User: The target is the RanBP2-type domain-containing protein from the Fusarium incarnatum-equiseti species complex.

Target sequence: MAIQDPKDRPDHTQWLCTNIGCHRVNNVKSKYCSKCRRKRCVKAKAMNYKGERLGELTKVDDGVEVWEYKDEELSSTHI

Starting antibody Fv, numbered sequentially along each chain: VH: EVQLVESGGGLVQPGGSLRLSCATSGFTSTNAWMSWVRQAPGKGLVWIGEVKVGSSTINYTPSLKDQFTISRDNAKNTLYLQMNSLRAEDTAVYYCTRDETPFSYFTSRIIVYWGQGTLVTVSS VL: DIQMTQSPSSLSASVGDRVTITCRASQDIRRRVNWYQQKPGKAPKLLIYYARRLQSGVPSRFSGSGSGTDFTFTISSLQPEDIATYYCQQNFIPSETFGQGTKLEIK

Co-folded model of the target and the binder:
């Protein structure tokens, strides 16, 4: 997992709300979940348009979100 | 046995409309996208648009969005392409595709199915 | 939209030759590239996905490589049955754009 600027991830178009009992997939531009109405917070999952998980929200620092993304080279190799 | 069967092609005059169908059978996965792709005679493949199975999410090639409408009837397992204001350059074989992405934590395996295509000819 | 520029547009090669086809994306698409084979009169067939992965049942003489913007499709030893047109396609974001194709002929 590596920190990247979301502006360099145009494939990060959606996020999964990970609140208990929710699991709504939301548009990345929406900062609030459309089901549970909570603000996007740590452990939200970054997703592409096909619903594949790209990474997760690991920190919110003074309103600034820090997203960590999977390393595709490591993810696609057997270990 | 899985199948994708396109139908509804034929000869149509310029300015006309046509609705293509893609009947599906034998598929069990619900994590799938269905698409339309066309190929004019002697030319390359052109992606038209897609819909997520069981969802209202639809994406289009922007230049085709005003002319084409994709829809799906879940009860009939049938994908549709409504084509309007047809012109000679819309003459093509129209393919239906189904893209299945199995759930995976680290790798995405893609299974892509294609129909045999249906010919649309736009001519006076 | 992401443009996929494929080259060459056509090529001729002899049985046993190594064939290389390239595709360039107009922006970084990581490894979200598929390669298709289309034989005359048939629907396309997926050979390679995720830039490098061989689809089940596809002969090992086919391979793919690349990441970012530059991608390569290779046939290590051309066979007579490989006469086809080959297409790259990006599936990083919609529209899922195809390259214009490479027509491969046997000398």
């Amino acid at each position: 997992m590596a920190i990247q600027d979301p502006k360099d991830r145009p494939d990060h178009t959606q996020w999964l709300c990970t609140n208990i009992g929710c699991h709504r997939v939301n548009n990345v531009k929406s900062k609030y979940c459309s089901k549970c109405r909570r603000k996007r917070c740590v452990k939200a999952k970054a997703m592409n348009y096909k619903g594949e998980r790209l990474g997760e929200l690991t920190k919110v620092d003074d309103g600034v979100e820090v997203w960590e993304y999977k390393d595709e080279e490591l993810s696609s190799t057997h270990i | 046995e899985v199948q994708l069967v396109e139908s509804g092609g034929g000869l149509v005059q310029p300015g006309g409309s046509l609705r293509l169908s893609c009947a599906t059978s034998g598929f069990t996965s619900t994590n799938a996208w269905m698409s339309w792709v066309r190929q004019a005679p002697g030319k390359g493949l052109v992606w038209i648009g897609e819909v997520k199975v069981g969802s209202s999410t639809i994406n289009y090639t922007p230049s085709l969005k005003d002319q084409f409408t994709i829809s799906r009837d879940n009860a009939k397992n049938t994908l549709y392409l409504q084509m309007n204001s047809l012109r000679a350059e819309d003459t093509a074989v129209y393919y239906c595709t189904r893209d299945e992405t199995p759930f995976s934590y680290f790798t995405s395996r893609i299974i892509v199915y294609w129909g045999q295509g249906t010919l649309v000819t736009v001519s006076s | 939209d992401i443009q996929m520029t494929q080259s060459p547009s056509s090529l001729s090669a002899s049985v046993g030759d190594r064939v290389t086809i390239t595709c360039r994306a107009s922006q970084d698409i990581r490894r979200r590239v598929n390669w298709y084979q289309q034989k005359p009169g048939k629907a396309p067939k997926l050979l390679i996905y995720y830039a490098r992965r061989l689809q089940s049942g596809v002969p090992s003489r086919f391979s793919g490589s690349g990441s970012g913007t530059d991608f390569t499709f290779t046939i290590s030893s051309l066979q007579p049955e490989d006469i086809a047109t080959y297409y790259c396609q990006q599936n990083f974001i919609p529209s899922e754009t195809f390259g214009q194709g490479t027509k491969l002929e046997i000398k």

Reply: All structures and binding effects here are predictions from modeling, not measurements.

User: Does L:E96S reduce the binder's affinity for the target?

Reply: Yes, predicted affinity decreases. The swap removes a negative charge from CDR-L3, but neither design docks convincingly, so contacts cannot explain the drop. The starting design remains the running best.

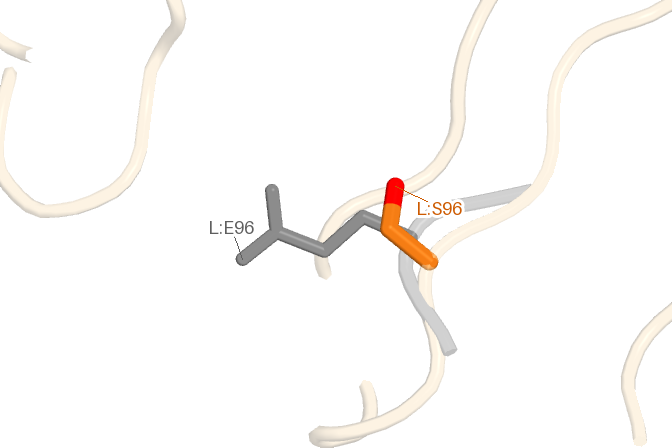
L:E96S with the old binder overlaid on the new pose, old side chain gray and new orange; target residues, blue in these close-ups, are too distant to appear. Throughout, dashed lines are the polar contacts of just the one model drawn; the discussion ignores those that don't recur across predictions.

User: What would you expect from L:P94M?

Reply: Expect stronger binding, probably. A credible pose emerges, with L:Met94 in CDR-L3 resting against target Tyr49. Methionine's long, flexible side chain may suit that aromatic ring. This becomes the running best.

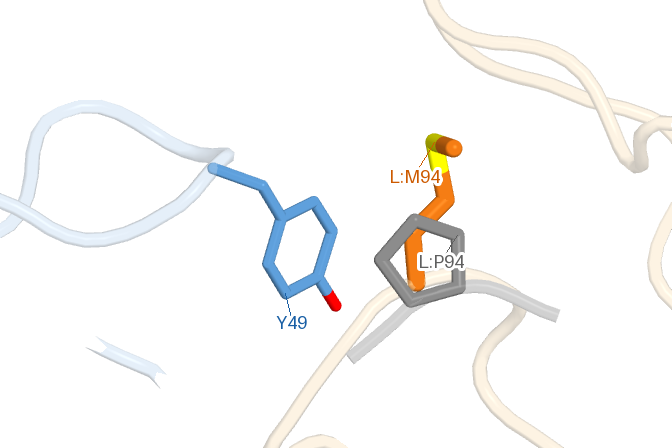
L:P94M beside target Tyr49.

User: Weaker or stronger: the binder with H:R109H?

Reply: Stronger, in the model, so the swap stays. H:Arg109 in CDR-H3 has no stable contact, whereas histidine lies against target Lys50 and Glu52 and hydrogen-bonds to Glu52 through its own backbone. A compact, mostly neutral ring may fit better beside lysine. The pose also shifts, and L:Arg53 loses its hydrogen bond to the backbone of target Ser75.

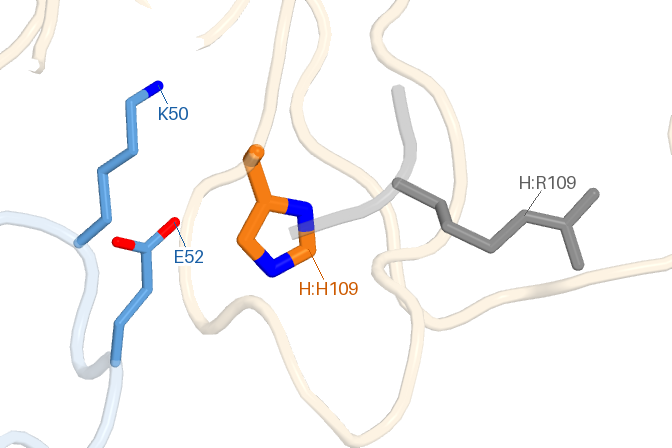
H:R109H with target Lys50 and Glu52, the old binder overlaid on the new pose.

User: Does H:S108I undermine what the running best already does well?

Reply: No, it is predicted to build on it, and it carries forward. Serine and isoleucine both only graze target Glu52, but L:Arg52 gains a salt bridge to target Glu73. The benefit may be indirect, perhaps from a steadier CDR-H3.

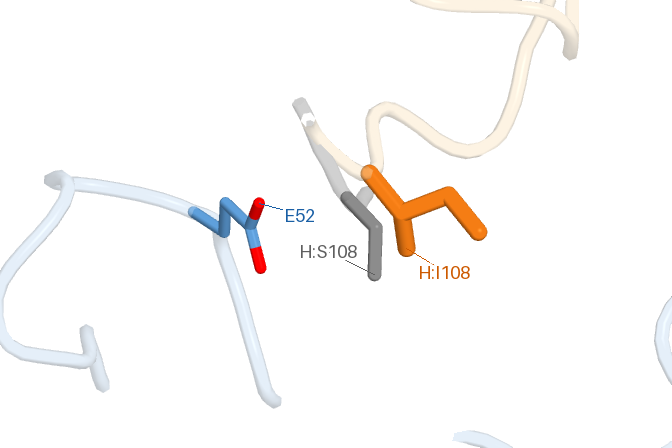
H:S108I near target Glu52.

User: Does the L:I93L variant retain, exceed or fall short of the running best's binding?

Reply: It falls far short in the prediction. Leucine keeps isoleucine's contact with target Asp11 and adds a backbone hydrogen bond to target Tyr49. However, H:Asn59 loses its bond to that tyrosine's backbone, L:Glu96 stops packing against it, and H:Glu50 stops packing against target Lys50. Moving the side chain's branch point apparently unsettles neighboring contacts.

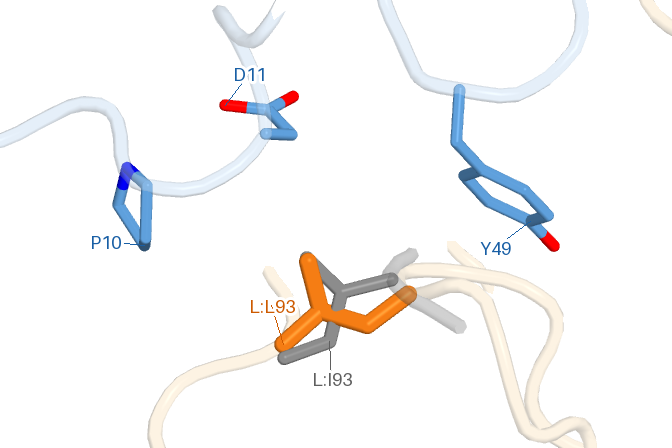
L:I93L with target Pro10, Asp11 and Tyr49.

User: Does L:F92Y+L:S95P improve recognition of the target?

Reply: Yes, modeled recognition improves, and both swaps stay. L:Tyr92 keeps phenylalanine's packing against target Pro10 and Asp11 and adds a hydrogen bond to Asp11. Position L:95 makes no lasting contact either way, though proline may stiffen CDR-L3. L:Ile93 now reaches Pro10, while H:Phe106 leaves target Leu74 and L:Arg31 loses its salt bridge to target Glu72. Neither swap can be credited alone.

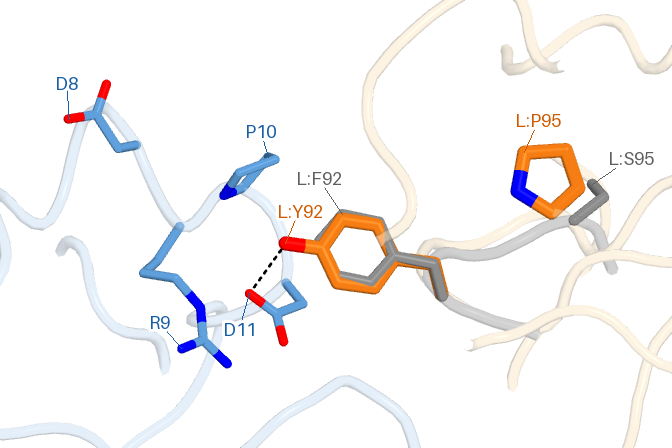
L:F92Y+L:S95P with target Asp8, Arg9, Pro10 and Asp11.

User: Does H:H109L+L:M94P reduce affinity?

Reply: Yes, predicted affinity drops sharply, so both are discarded. H:Leu109 loses histidine's contacts with target Lys50 and Glu52, while L:Pro94 still touches target Tyr49. H:Asp99 gains a salt bridge to Lys50, but H:Trp33 and H:Asn59 lose their hydrogen bonds to the target backbone, and H:Glu50 loses its packing against Lys50. The contacts point toward the missing histidine, though the effects cannot be separated.

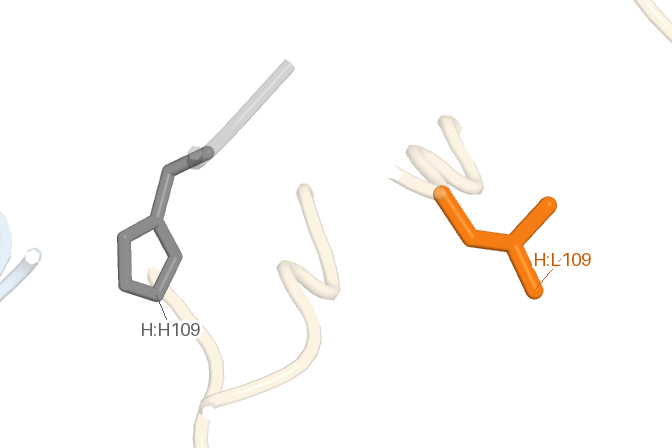
H:H109L, the old binder overlaid on the new pose, with no target residue near enough to draw.

User: What would you expect from L:I93F?

Reply: Expect weaker binding, likely. Phenylalanine keeps target Pro10 but gives up target Asp11, and L:Tyr92 loses its own contact with Pro10. The larger ring may crowd its neighbor, so isoleucine stays.

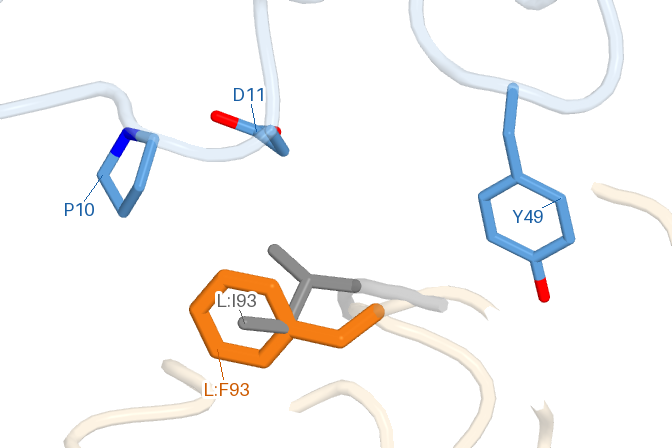
L:I93F with target Pro10, Asp11 and Tyr49.

User: Weaker or stronger with L:R32L?

Reply: Weaker, as modeled. L:Arg32 in CDR-L1 forms a salt bridge with target Glu52. Leucine cannot, and merely brushes target Pro10 and Thr13 in a different pose. That charge pair probably helps orient the binder, and arginine stays.

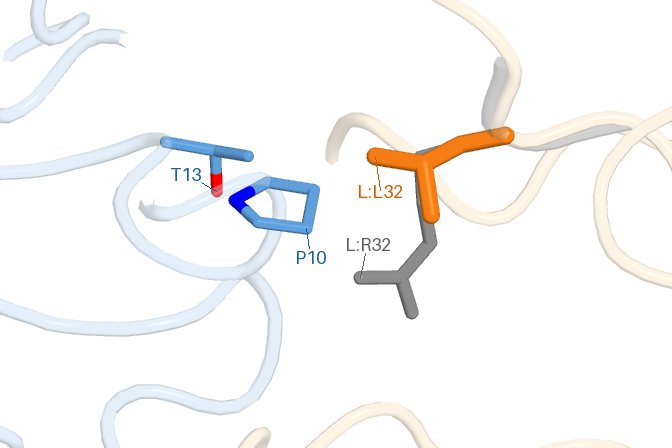
L:R32L with target Pro10 and Thr13, the old binder overlaid on the new pose.

User: Does H:D99E undermine what the running best does well?

Reply: Yes, the prediction is that it does. H:Asp99 in CDR-H3 hardly reaches target Lys50, while the longer glutamate forms a salt bridge with it. That gain leaves the decline unexplained, though Lys50 already pairs with H:Glu50 and L:Glu96, and a third acid may crowd them.

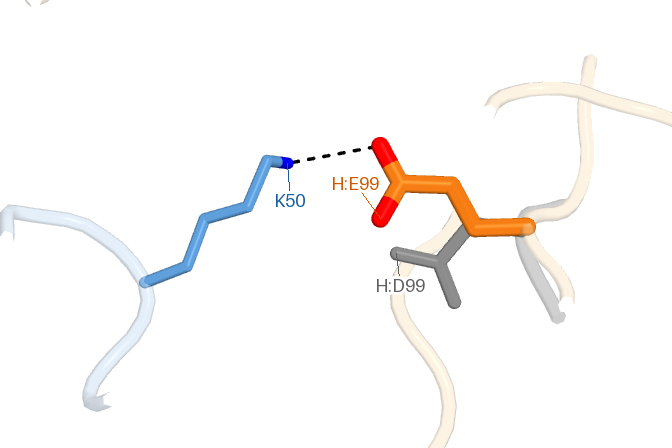
H:D99E beside target Lys50.

User: Does H:S104V retain, exceed or fall short of the running best's binding?

Reply: It roughly retains it in the model, and is not adopted. Neither side chain at this CDR-H3 position holds a target contact. H:Phe106 regains target Leu74 and L:Arg31 its salt bridge to target Glu72, suggesting that those contacts matter little.

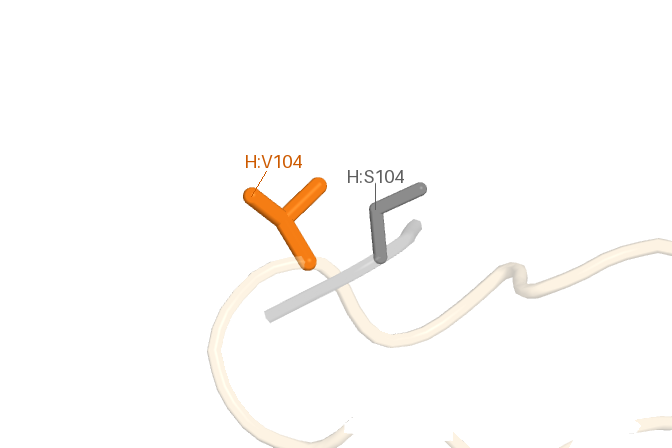
H:S104V, with no target residue near enough to draw.

User: Does L:I93R improve recognition?

Reply: No, predicted recognition worsens. Arginine touches target Pro10 but loses target Asp11, forming no salt bridge despite the opposite charges. H:Ile108 settles against target Glu52 without making up the difference. Taken with leucine and phenylalanine, this suggests the site prefers isoleucine's compact shape, branched near the backbone.

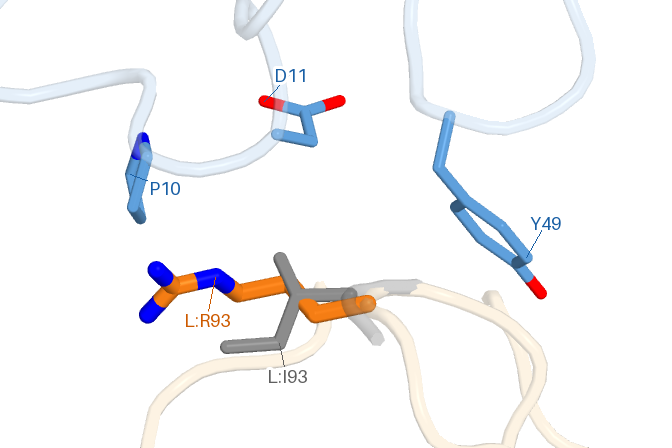
L:I93R with target Pro10, Asp11 and Tyr49.

User: Does H:N59T reduce affinity?

Reply: Yes, computed affinity decreases. H:Asn59 in CDR-H2 hydrogen-bonds to the backbone of target Tyr49, which threonine is probably too short to reach. A new salt bridge from H:Asp99 to target Lys50 does not compensate, so asparagine stays.

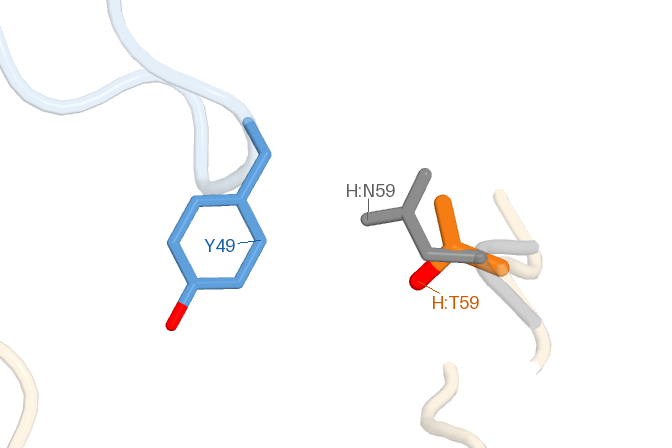
H:N59T near target Tyr49.

User: What would you expect from L:E96I?

Reply: Expect much weaker binding. L:Glu96 packs against and hydrogen-bonds to target Tyr49, and forms a salt bridge with target Lys50. Isoleucine only skims both, and H:His109 loses its packing against Lys50. The site seems to need a carboxylate, which would also fit the earlier loss with serine.

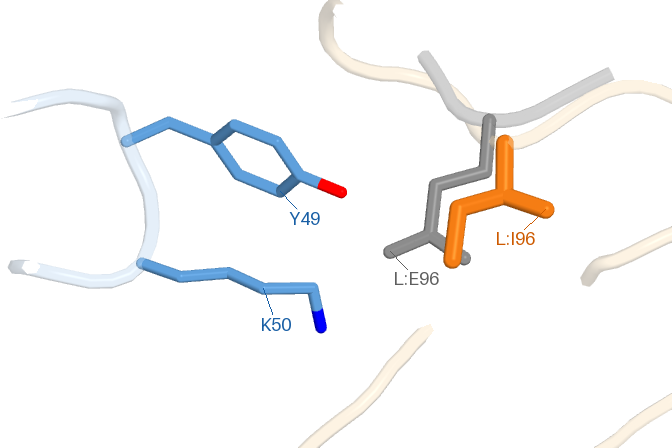
L:E96I with target Tyr49 and Lys50.

User: Weaker or stronger with H:I108Y?

Reply: Neither; predicted binding is about the same. Tyrosine trades a glancing contact with target Glu52 for packing against target Leu74. The position seems to accept either bulky residue, and the running best keeps isoleucine.

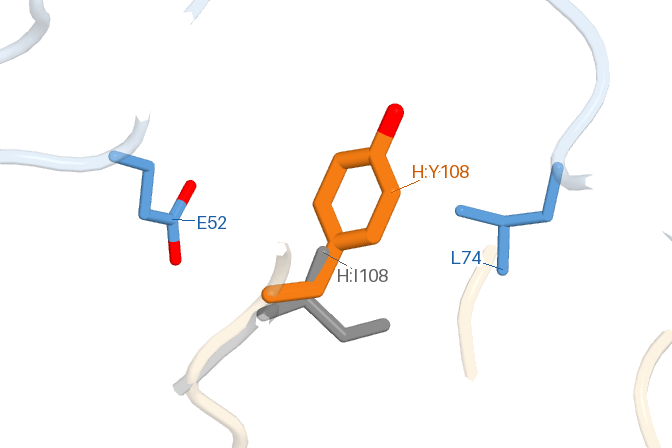
H:I108Y with target Glu52 and Leu74.

User: Does L:Y92Q undermine what the running best does well?

Reply: Yes, severely, according to the model. Glutamine still touches and hydrogen-bonds to target Asp11, but loses target Pro10. Aromatic rings pack well against proline, so the ring probably supplies something the hydrogen bond cannot replace.

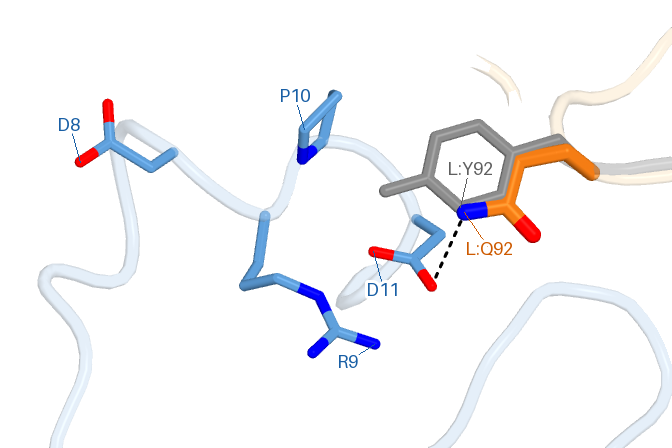
L:Y92Q with target Asp8, Arg9, Pro10 and Asp11.

User: Which design comes out best?

Reply: The one carrying H:S108I+H:R109H+L:F92Y+L:P94M+L:S95P. It has a confidently modeled interface and is predicted to bind far better than the start.

Final sequence: VH: EVQLVESGGGLVQPGGSLRLSCATSGFTSTNAWMSWVRQAPGKGLVWIGEVKVGSSTINYTPSLKDQFTISRDNAKNTLYLQMNSLRAEDTAVYYCTRDETPFSYFTIHIIVYWGQGTLVTVSS VL: DIQMTQSPSSLSASVGDRVTITCRASQDIRRRVNWYQQKPGKAPKLLIYYARRLQSGVPSRFSGSGSGTDFTFTISSLQPEDIATYYCQQNYIMPETFGQGTKLEIK

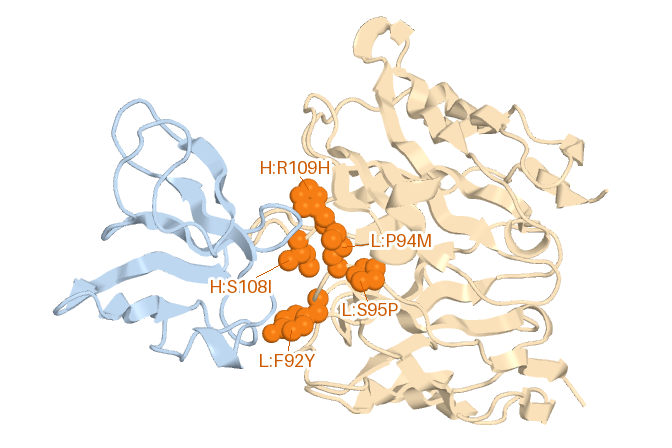
The final complex, target pale blue and binder pale orange, with side chains that differ from the start as orange spheres.

User: What does this target want from a binder?

Reply: The predictions favor a close grip on the target's Tyr49, Lys50 and Glu52 loop. That means an acid at L:96, methionine at L:94 against the tyrosine, asparagine at H:59 for the backbone, histidine at H:109, and a positive charge at L:32 for Glu52. H:Trp33 and H:Glu50 also hold Lys50, though neither is varied here.

At target Pro10 and Asp11, they favor an aromatic ring at L:92 and isoleucine at L:93, with tyrosine at L:92 arriving alongside proline at L:95. H:108 does better with isoleucine than serine and also accepts tyrosine, while H:104 takes serine or valine.

They disfavor replacing the charges at L:32 and L:96 with hydrophobic groups, removing the ring at L:92, reshaping L:93, shortening H:59, or extending another acid toward Lys50 from H:99.